A binder for this site on RuvC, the Holliday junction resolvase of Mesorhizobium sp. Root552, has to satisfy two kinds of chemistry at once. An exposed strand offers backbone groups that need hydrogen-bond partners, while the surface beside it mixes greasy side chains with charged ones. All structures and outcomes here are predictions, not laboratory measurements.

Target sequence: MSTQTRLLTVSPGKSFGIAAGGWGAMMSATIEPHHSEGVEDMLFRCLDDLAKAIHASKLLIAMPKRQTTPEGRRSAKEMHKAIVAWARSRGIACCGVRTPDIRKRFVINGKASDERMIFEAERRGFAPASAAEAYAIATFHIGLADEYDESEFLSPLEDFPAPIVPLH

Starting binder, an 88-residue minibinder: MSEEIKERRYEKLPLTEEELLALILALRSDEEREEYKEKIKLLLRAAGIVNRDFGAKSVGIGIDFDDGIISVTIEAASSEEARRRRRR

Computed backbone of the complex, before any changes:
């Protein structure tokens, strides 16, 4: 009996995109955090419930795009670290996938716009409600191909577009 | 060179969970139906969680069939709204 990958993907941000599935099927959605609930709390409740529902064994994280402000860079790094910590605490294998790689695999253009990513998801029959959802769908496509090496896809935090910090 | 281009079917249908399950089962052989039925139920449970507990307005479902990929969108709605939208 072959082992079926049961995969979650997440594209974090102000709103987040998710995809879940395997075995030739997936679901996807856009989740908008409410002002009365912390983004991390909502995200992790969602990931917990989804992981249980589909018995997830792997998580792929769409790495954040380059941020232009120090606050954006810090927020993206903190979110990424929190998601990795969540996965590790649940015994779920996880990998980050760099934005240019997601774009290159989904639309054969490492510099594709968000609009192009949405269009490609729509061409494939999906109806992403956000760019984040389109990235979660595209990242799920990568995970199904089984061509990633977890050690190659998990980027060190210093790979984020962050301000130069002399001390860690 | 004969016909070499497969036509992919991409459908966006406002289906209930029961209608989607029925469509999927109609596209599979009798032997395959039980295996896919259980797996699709897991996926529909996940979709329900996202709709009910996290407020997603729509949930996309993509399913790979032997003759192509069929993707559908299930409109996320309250149970009351879903019931009203079952009118024929």
């Amino acid at each position: 009996m072959s082992t079926q990958t049961r995969l979650l993907t997440v594209s974090p941000g102000k709103s987040f995109g998710i995809a879940a599935g395997g075995w030739g099927a997936m679901m996807s959605a856009t989740i908008e955090p409410h002002h009365s609930e912390g983004v991390e709390d909502m995200l992790f409740r969602c990931l917990d419930d989804l992981a249980k529902a589909i018995h997830a064994s792997k998580l792929l994280i769409a790495m954040p795009k380059r941020q232009t402000t120090p606050e954006g860079r810090r927020s993206a790094k903190e979110m990424h670290k929190a998601i990795v910590a969540w996965a590790r605490s649940r015994g779920i294998a996880c990998c980050g996938v760099r934005t240019p790689d997601i774009r290159k695999r989904f639309v054969i253009n490492g510099k594709a716009s968000d609009e192009r990513m949405i269009f490609e998801a729509e061409r494939r029959g999906f109806a992403p409600a956000s760019a984040a959802e389109a990235y979660a769908i595209a990242t799920f496509h990568i995970g199904l191909a089984d061509e990633y090496d977890e050690s190659e896809f998990l980027s060190p935090l210093e790979d984020f577009p962050a301000p130069i910090v002399p001390l860690h | 060179m004969s016909e070499e281009i497969k036509e992919r079917r991409y459908e966006k249908l406002p289906l209930t969970e029961e209608e989607l399950l029925a469509l999927i089962l109609a596209l599979r052989s009798d032997e395959e139906r039980e295996e896919y039925k259980e797996k699709i139920k897991l996926l529909l449970r996940a979709a329900g969680i996202v709709n009910r507990d996290f407020g997603a307005k729509s949930v996309g479902i993509g399913i790979d069939f032997d003759d192509g990929i069929i993707s559908v969108t299930i409109e996320a709605a309250s149970s009351e709204e879903a019931r009203r939208r079952r009118r024929r």

The binder's first strand pairs with target G24, M26 and S28, and its second helix lies across target M27 and a neighboring target helix. Each design adds mutations to the running best, initially this starting binder.

## Design 1: Y10I+K12L

Both mutations fall in the binder's early loop, where Y10 rests on target G125 and K12 grazes target A127. For the Y10I+K12L variant, predicted binding deteriorates, and no reliable pose emerges. Losing the tyrosine ring against the target loop may matter, but the lysine change could equally be responsible. The starting binder stays.

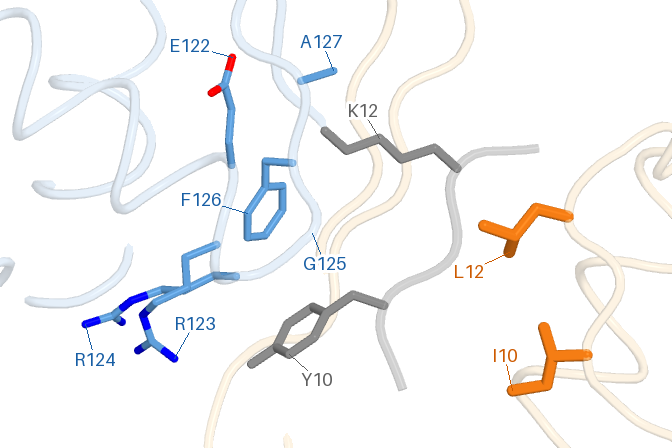
Y10I+K12L laid onto the earlier pose near target G125 and A127, with old side chains gray, new ones orange and target residues blue. These views use one predicted model apiece and draw its polar contacts as dashes; some don't hold up in repeat predictions, and the text doesn't count them.

## Design 2: D53E+G62E

Binder D53, on the second helix, sits near the like-charged target D49, while binder G62 pairs with the backbone of target M26. My read on D53E+G62E is a probable gain in predicted affinity. E53 makes no lasting contact, and E62 keeps the backbone bond while laying its side chain against target F126. Less repulsion and more packing could both help. This becomes the running best.

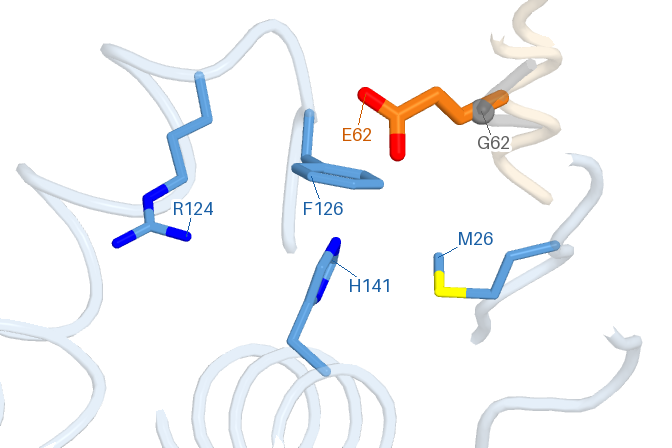
G62E with target M26, R124, F126 and H141.

## Design 3: E7D+Y36H+L43N

The binder's loop residue E7 has no regular partner. On its second helix, Y36 touches target G24, and L43 covers target A25, M26 and M27. Computed binding after E7D+Y36H+L43N is much weaker, with no dependable pose. Asparagine's polar amide would be costly to bury on that nonpolar patch, though the other mutations may share the blame. None is kept.

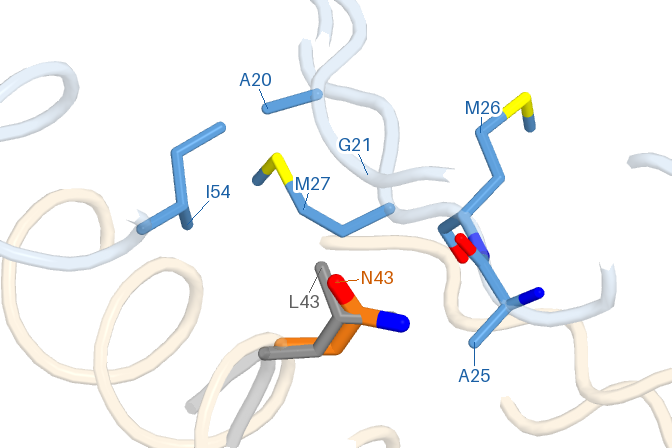
L43N beside target A25, M26 and M27.

## Design 4: E7Q+A47L+F54G

Binder E7 is free of the target, helical A47 just reaches target M27, and the loop residue F54 lies against target I31, M42, R45, C46 and D49. The E7Q+A47L+F54G variant is predicted to fall far short of the running best and is dropped. Its placement is uncertain. Glycine removes a broad aromatic contact, and leucine may crowd target M27.

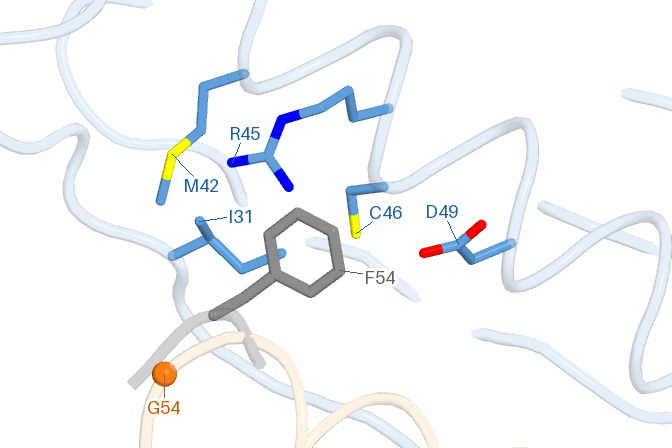
F54G laid onto the earlier pose, with target I31, M42, R45, C46 and D49.

## Design 5: I49L+I63Y

Binder I49, on the second helix, leans on target D49, and I63, on the first strand, brushes target G24 and A25. As I see it, I49L+I63Y is a large loss for modelled binding, leaving no trustworthy pose. Leucine changes the branching, while tyrosine adds bulk beside the paired strands. Either could spoil the fit, and both are discarded.

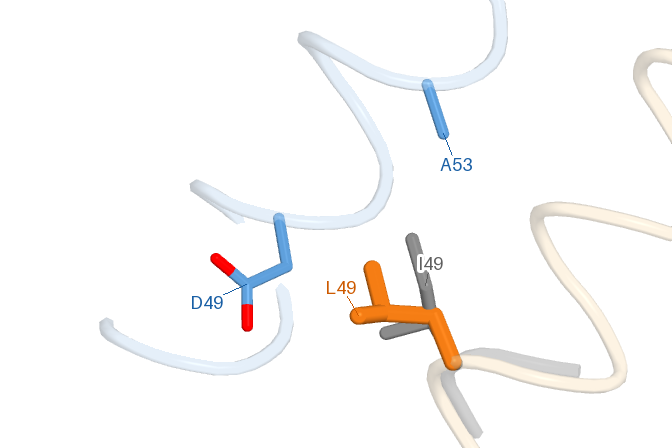
I49L near target D49 and A53.

## Design 6: Y36E+R87F

Binder Y36 sits against target G24, whereas R87, on the third helix, has no consistent target contact. Relative to the running best, Y36E+R87F reduces predicted binding. Neither new residue engages the target, although binder R8 now touches target R124 and hydrogen-bonds to its backbone. That apparently fails to compensate, perhaps because glutamate cannot replace a flat ring over glycine. The running best stands.

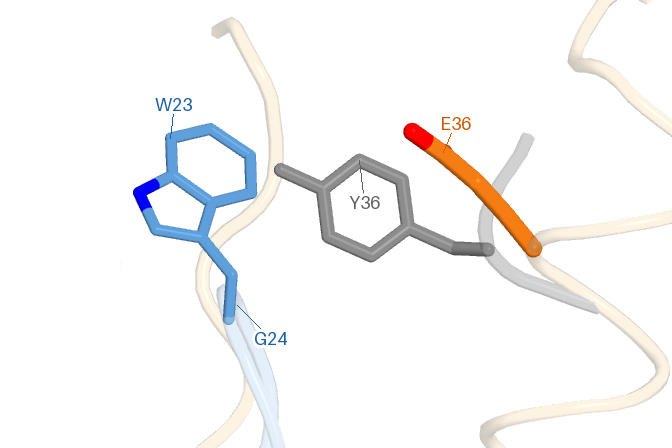
Y36E near target W23 and G24.

## Design 7: E7R+F54P

This design reverses the charge of the unpartnered binder E7 and replaces F54, whose ring meets the target helix around M42 and C46. For E7R+F54P, predicted binding deteriorates sharply, and the binder finds no convincing position. Proline offers much less surface and constrains the loop's backbone, a plausible cause, though E7R is not tested alone. Both are left behind.

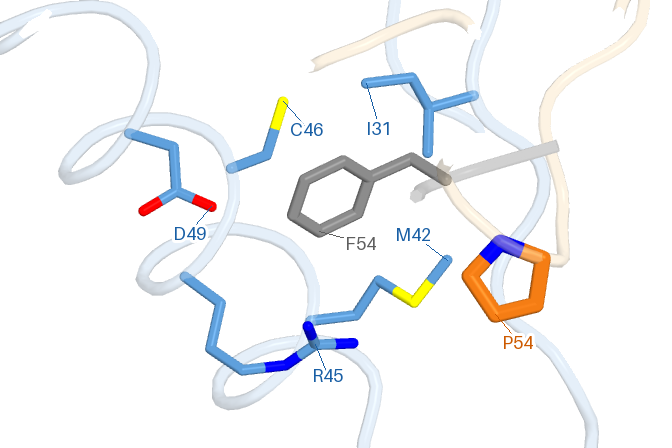
F54P laid onto the earlier pose, with target I31, M42, R45, C46 and D49.

## Design 8: R9L+V50Y+I61V

Binder R9 is a loop residue without a steady partner, helical V50 nestles against target I31 and L50, and strand residue I61 skims target M26 and M27. I read R9L+V50Y+I61V as a probable large loss in computed affinity. No credible pose results. Tyrosine may simply be too big for the hydrophobic space that valine fills. The set is rejected.

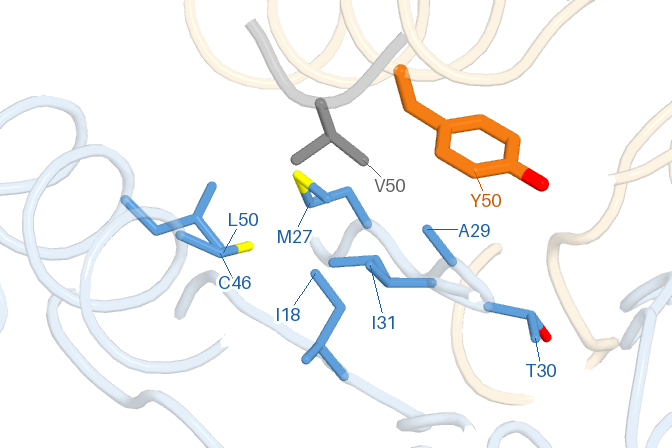
V50Y laid onto the earlier pose, among target M27, A29, I31 and L50.

## Design 9: Y36R+S71P

Binder Y36 covers target G24, and S71, on the second strand, hydrogen-bonds to the backbone of target G125. Predicted binding after Y36R+S71P is far weaker, and the pose is unresolved. Proline lacks a backbone NH and may distort the binder's sheet, while arginine trades a ring for a flexible charge. Neither goes forward.

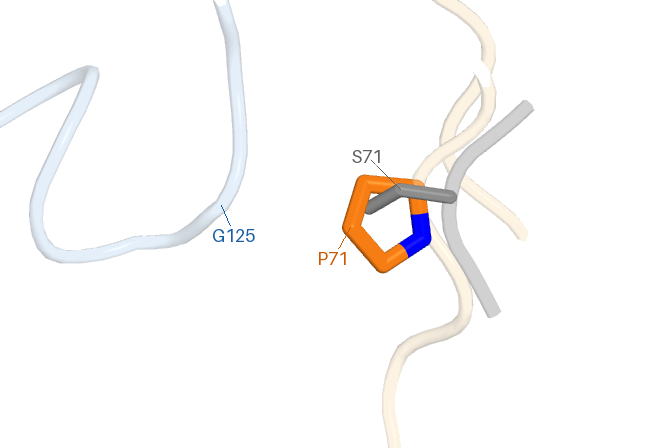
S71P beside target G125.

## Design 10: E3D+L43A

Binder E3 makes no stable target contact, while L43 spans target A25, M26 and M27. The E3D+L43A variant's modelled binding outperforms the running best, which it replaces. D3 remains unengaged, and A43 still touches target A25 and M26. Binder R45, V50 and V59 pick up target A53, M27 and A29, respectively. A smaller, still nonpolar residue may let the helix settle closer, although its effect is not isolated.

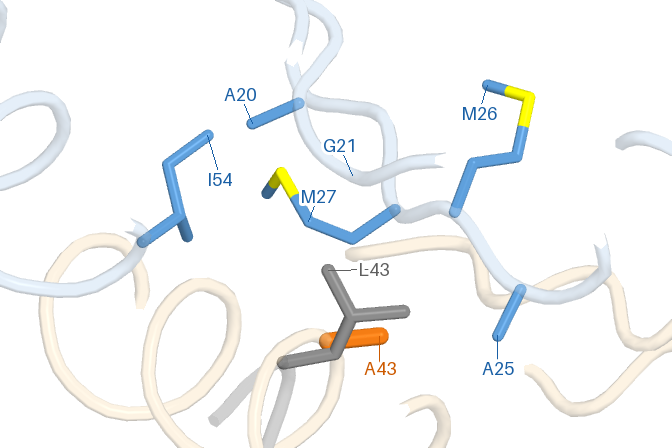
L43A against target A25, M26 and M27.

## Design 11: K39N+I49V

On the binder's second helix, K39 lightly touches target W23 and A25, and I49 rests on target D49. To my eye, K39N+I49V is a major loss for predicted binding. N39 reaches target G22 and bonds to the backbone of target W23, but V49 only grazes target D49. Binder E53 approaches that same negative charge, and binder S71 loses its hydrogen bond. This rearrangement seems to cost more than it gains, and is not retained.

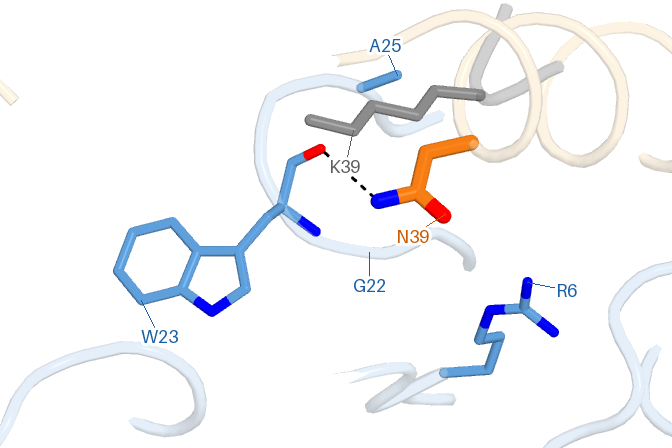
K39N near target G22, W23 and A25.

## Design 12: L42Q+I49Y+S58M

Binder L42 and I49, on the second helix, contact target R6 and D49, respectively. Strand residue S58 skirts target S28, A29 and A127. Compared with the running best, L42Q+I49Y+S58M greatly reduces expected binding and is set aside. Without a reliable pose, the cause is unclear, but glutamine makes a greasy contact polar and the other mutations add bulk.

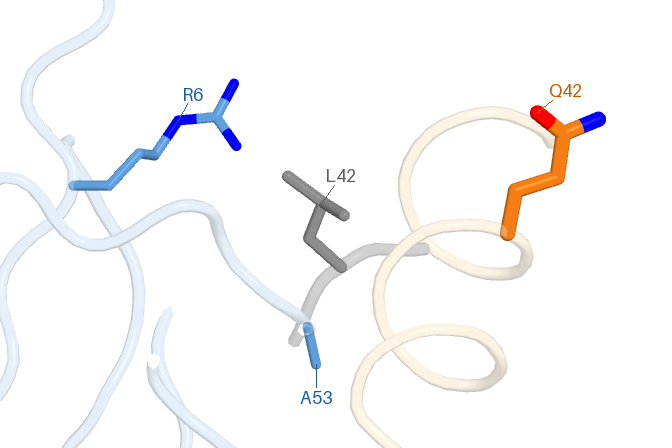
L42Q laid onto the earlier pose, near target R6 and A53.

## Design 13: R9F+I49V

Binder R9 has no settled partner, and I49 lies against target D49. For R9F+I49V, predicted binding deteriorates severely, with no well-defined pose, so the running best is unchanged. Both designs containing I49V fare badly with different companions. This suggests, without proving it, that isoleucine's extra carbon helps seat the helix.

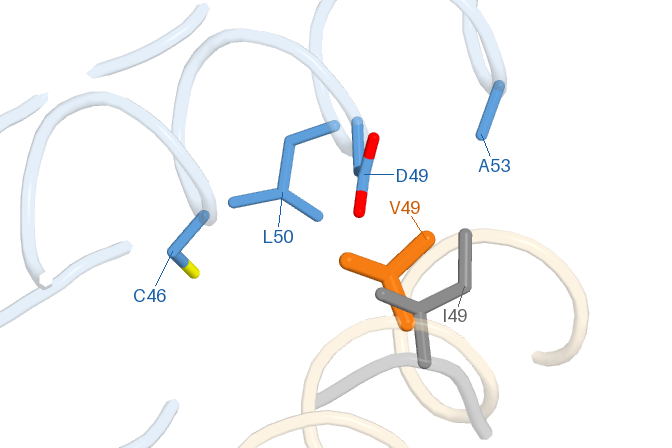
I49V with target C46, D49, L50 and A53.

## Design 14: A47F+F54N+D64N

Binder A47 brushes target M27, F54 rests on target M42, R45 and C46, and strand residue D64 pairs with the backbone of target G24. My reading of A47F+F54N+D64N is a probable steep drop in predicted affinity. The pose is indeterminate. Asparagine could preserve backbone pairing at binder position 64, so I suspect the ring lost at 54 or the one added at 47. All are dropped.

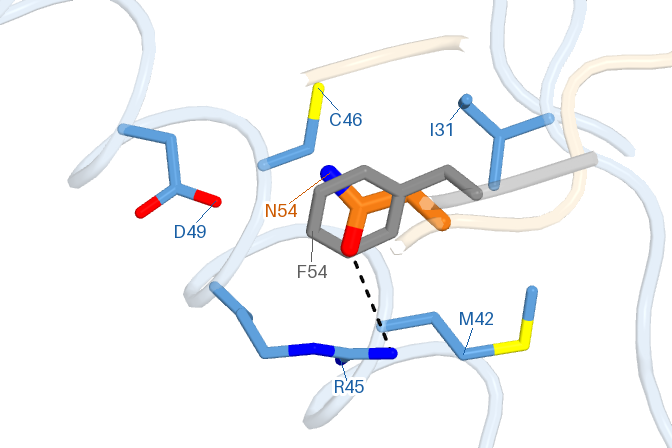
F54N with target I31, M42, R45, C46 and D49.

## Design 15: R8K+I61F

The binder's loop residue R8 touches target A127, and I61 barely reaches target M26 and M27. Modelled binding after R8K+I61F is much weaker. F61 does press against target M27, but K8 lets go of the target, and binder Y36 and V59 lose target G24 and A29. The bulky ring may displace its neighbors, or the arginine may be missed. Neither mutation is kept.

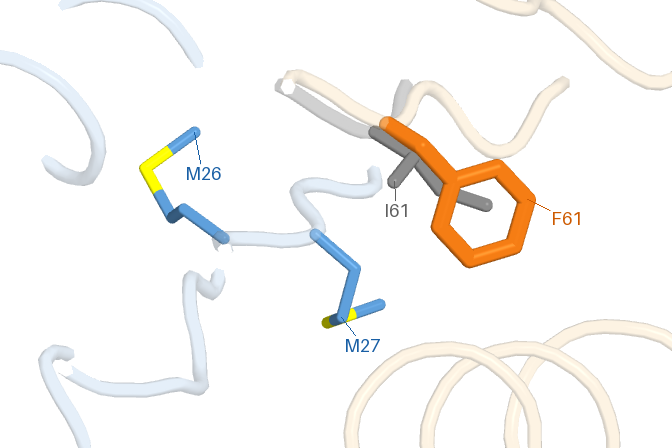
I61F beside target M26 and M27.

## Design 16: G60N+S71M

Binder G60 pairs with the backbone of target S28, and S71 bonds to that of target G125. The G60N+S71M variant is predicted to outperform the running best and takes its place. N60 preserves the pairing, contacts target F126 and A127, and hydrogen-bonds to target E133 and the A127 backbone. M71 exchanges serine's bond for packing against target G125 and F126. Together they probably give the sheet a fuller grip on this target loop.

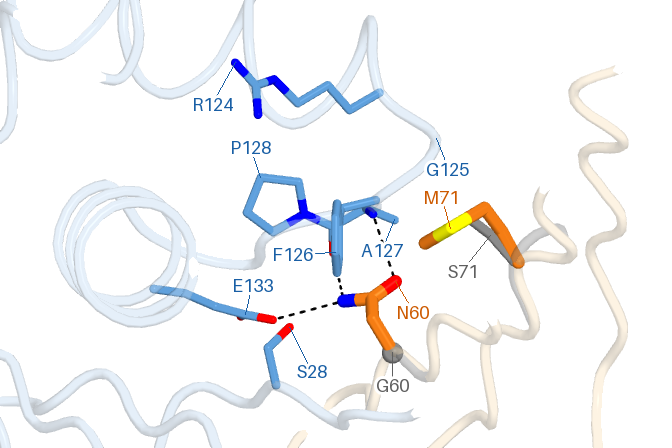
G60N+S71M with target S28, G125, F126, A127 and E133.

## Design 17: V59A+I61L+E81R

On the binder's first strand, V59 contacts target M27, and I61 skims target M26 and M27. Binder E81, on the third helix, has no lasting partner. The way I see it, V59A+I61L+E81R is a gain for predicted binding and becomes the running best.

A59 makes only glancing contact, L61 settles against target M27, and R81 stays free. Binder V50 gains target A29, F54 gains target D49, and E62 hydrogen-bonds to target H141. Redistributing aliphatic bulk may improve the fit, though no single mutation can take credit.

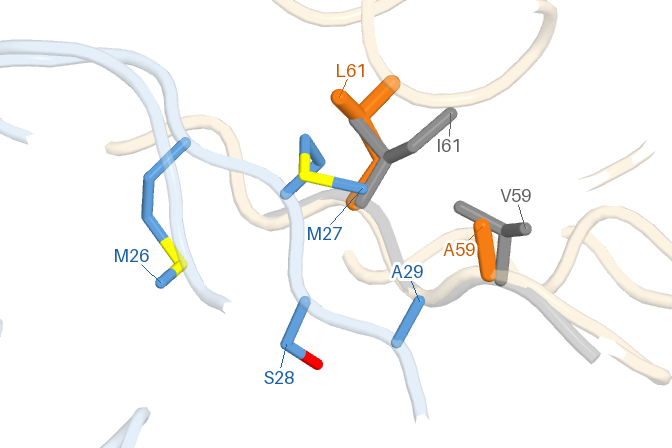
V59A+I61L along target M26, M27, S28 and A29.

## Design 18: F54Y+L61F

Binder F54 lies on target M42, R45, C46 and D49, and L61 on target M27. Relative to the running best, F54Y+L61F greatly reduces computed binding and is not adopted.

Y54 adds hydrogen bonds to target D49 and the backbone of target R45 and C46, while F61 still meets target M27. However, binder A43 shifts from target A25 to M27, and binder A47 and V50 lose target M27 and A29. As in design 15, phenylalanine at binder position 61 may disturb nearby packing, although the cost of burying tyrosine's hydroxyl could also contribute.

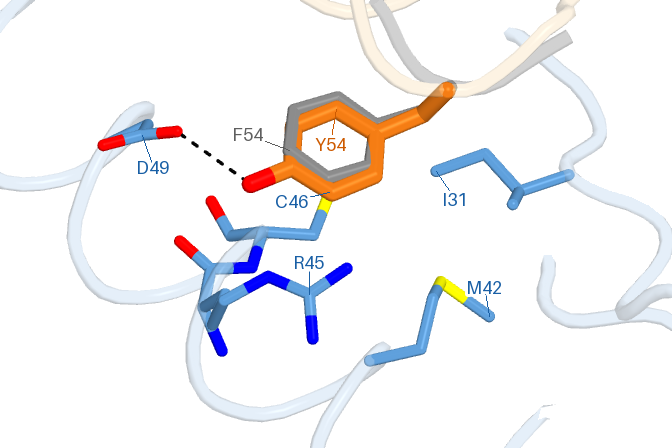
F54Y with target I31, M42, R45, C46 and D49.

## What the target wants

The best overall is design 17, which carries E3D, L43A, D53E, V59A, G60N, I61L, G62E, S71M and E81R. It is predicted to bind far better than the starting binder, with a confidently modelled interface.

Final sequence: MSDEIKERRYEKLPLTEEELLALILALRSDEEREEYKEKIKLALRAAGIVNREFGAKSANLEIDFDDGIIMVTIEAASSERARRRRRR

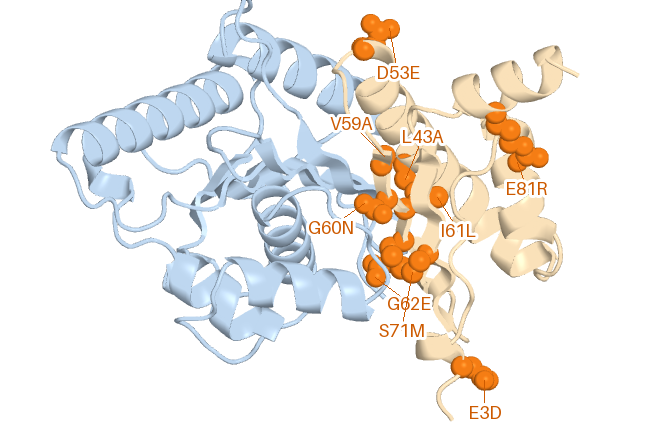
The final complex, with the target pale blue, the binder pale orange and side chains that differ from the start as orange spheres.

The predictions favor a paired strand, with binder positions 60, 62 and 64 bonding to the backbone of target S28, M26 and G24. Side chains extend that grip: binder N60 and E62 reach target E133 and H141, and join binder M71 around target F126.

Beside the strand, they favor closely fitted nonpolar residues. Binder A43 covers target A25 and M26, while binder A46, A47, V50 and L61 gather around target M27. Binder L42, I49 and F54 hold the adjoining helical surface, and binder Y36 covers target G24.

In the binder, the predictions discourage extra bulk at 47 and 50, phenylalanine at 61, proline at 71, asparagine at 43, and replacing Y36, I49 or F54. A negative charge close to target D49 also looks unhelpful. These lessons are inferences, since mutations always come in groups, but new hydrogen bonds appear to pay only when the surrounding packing survives.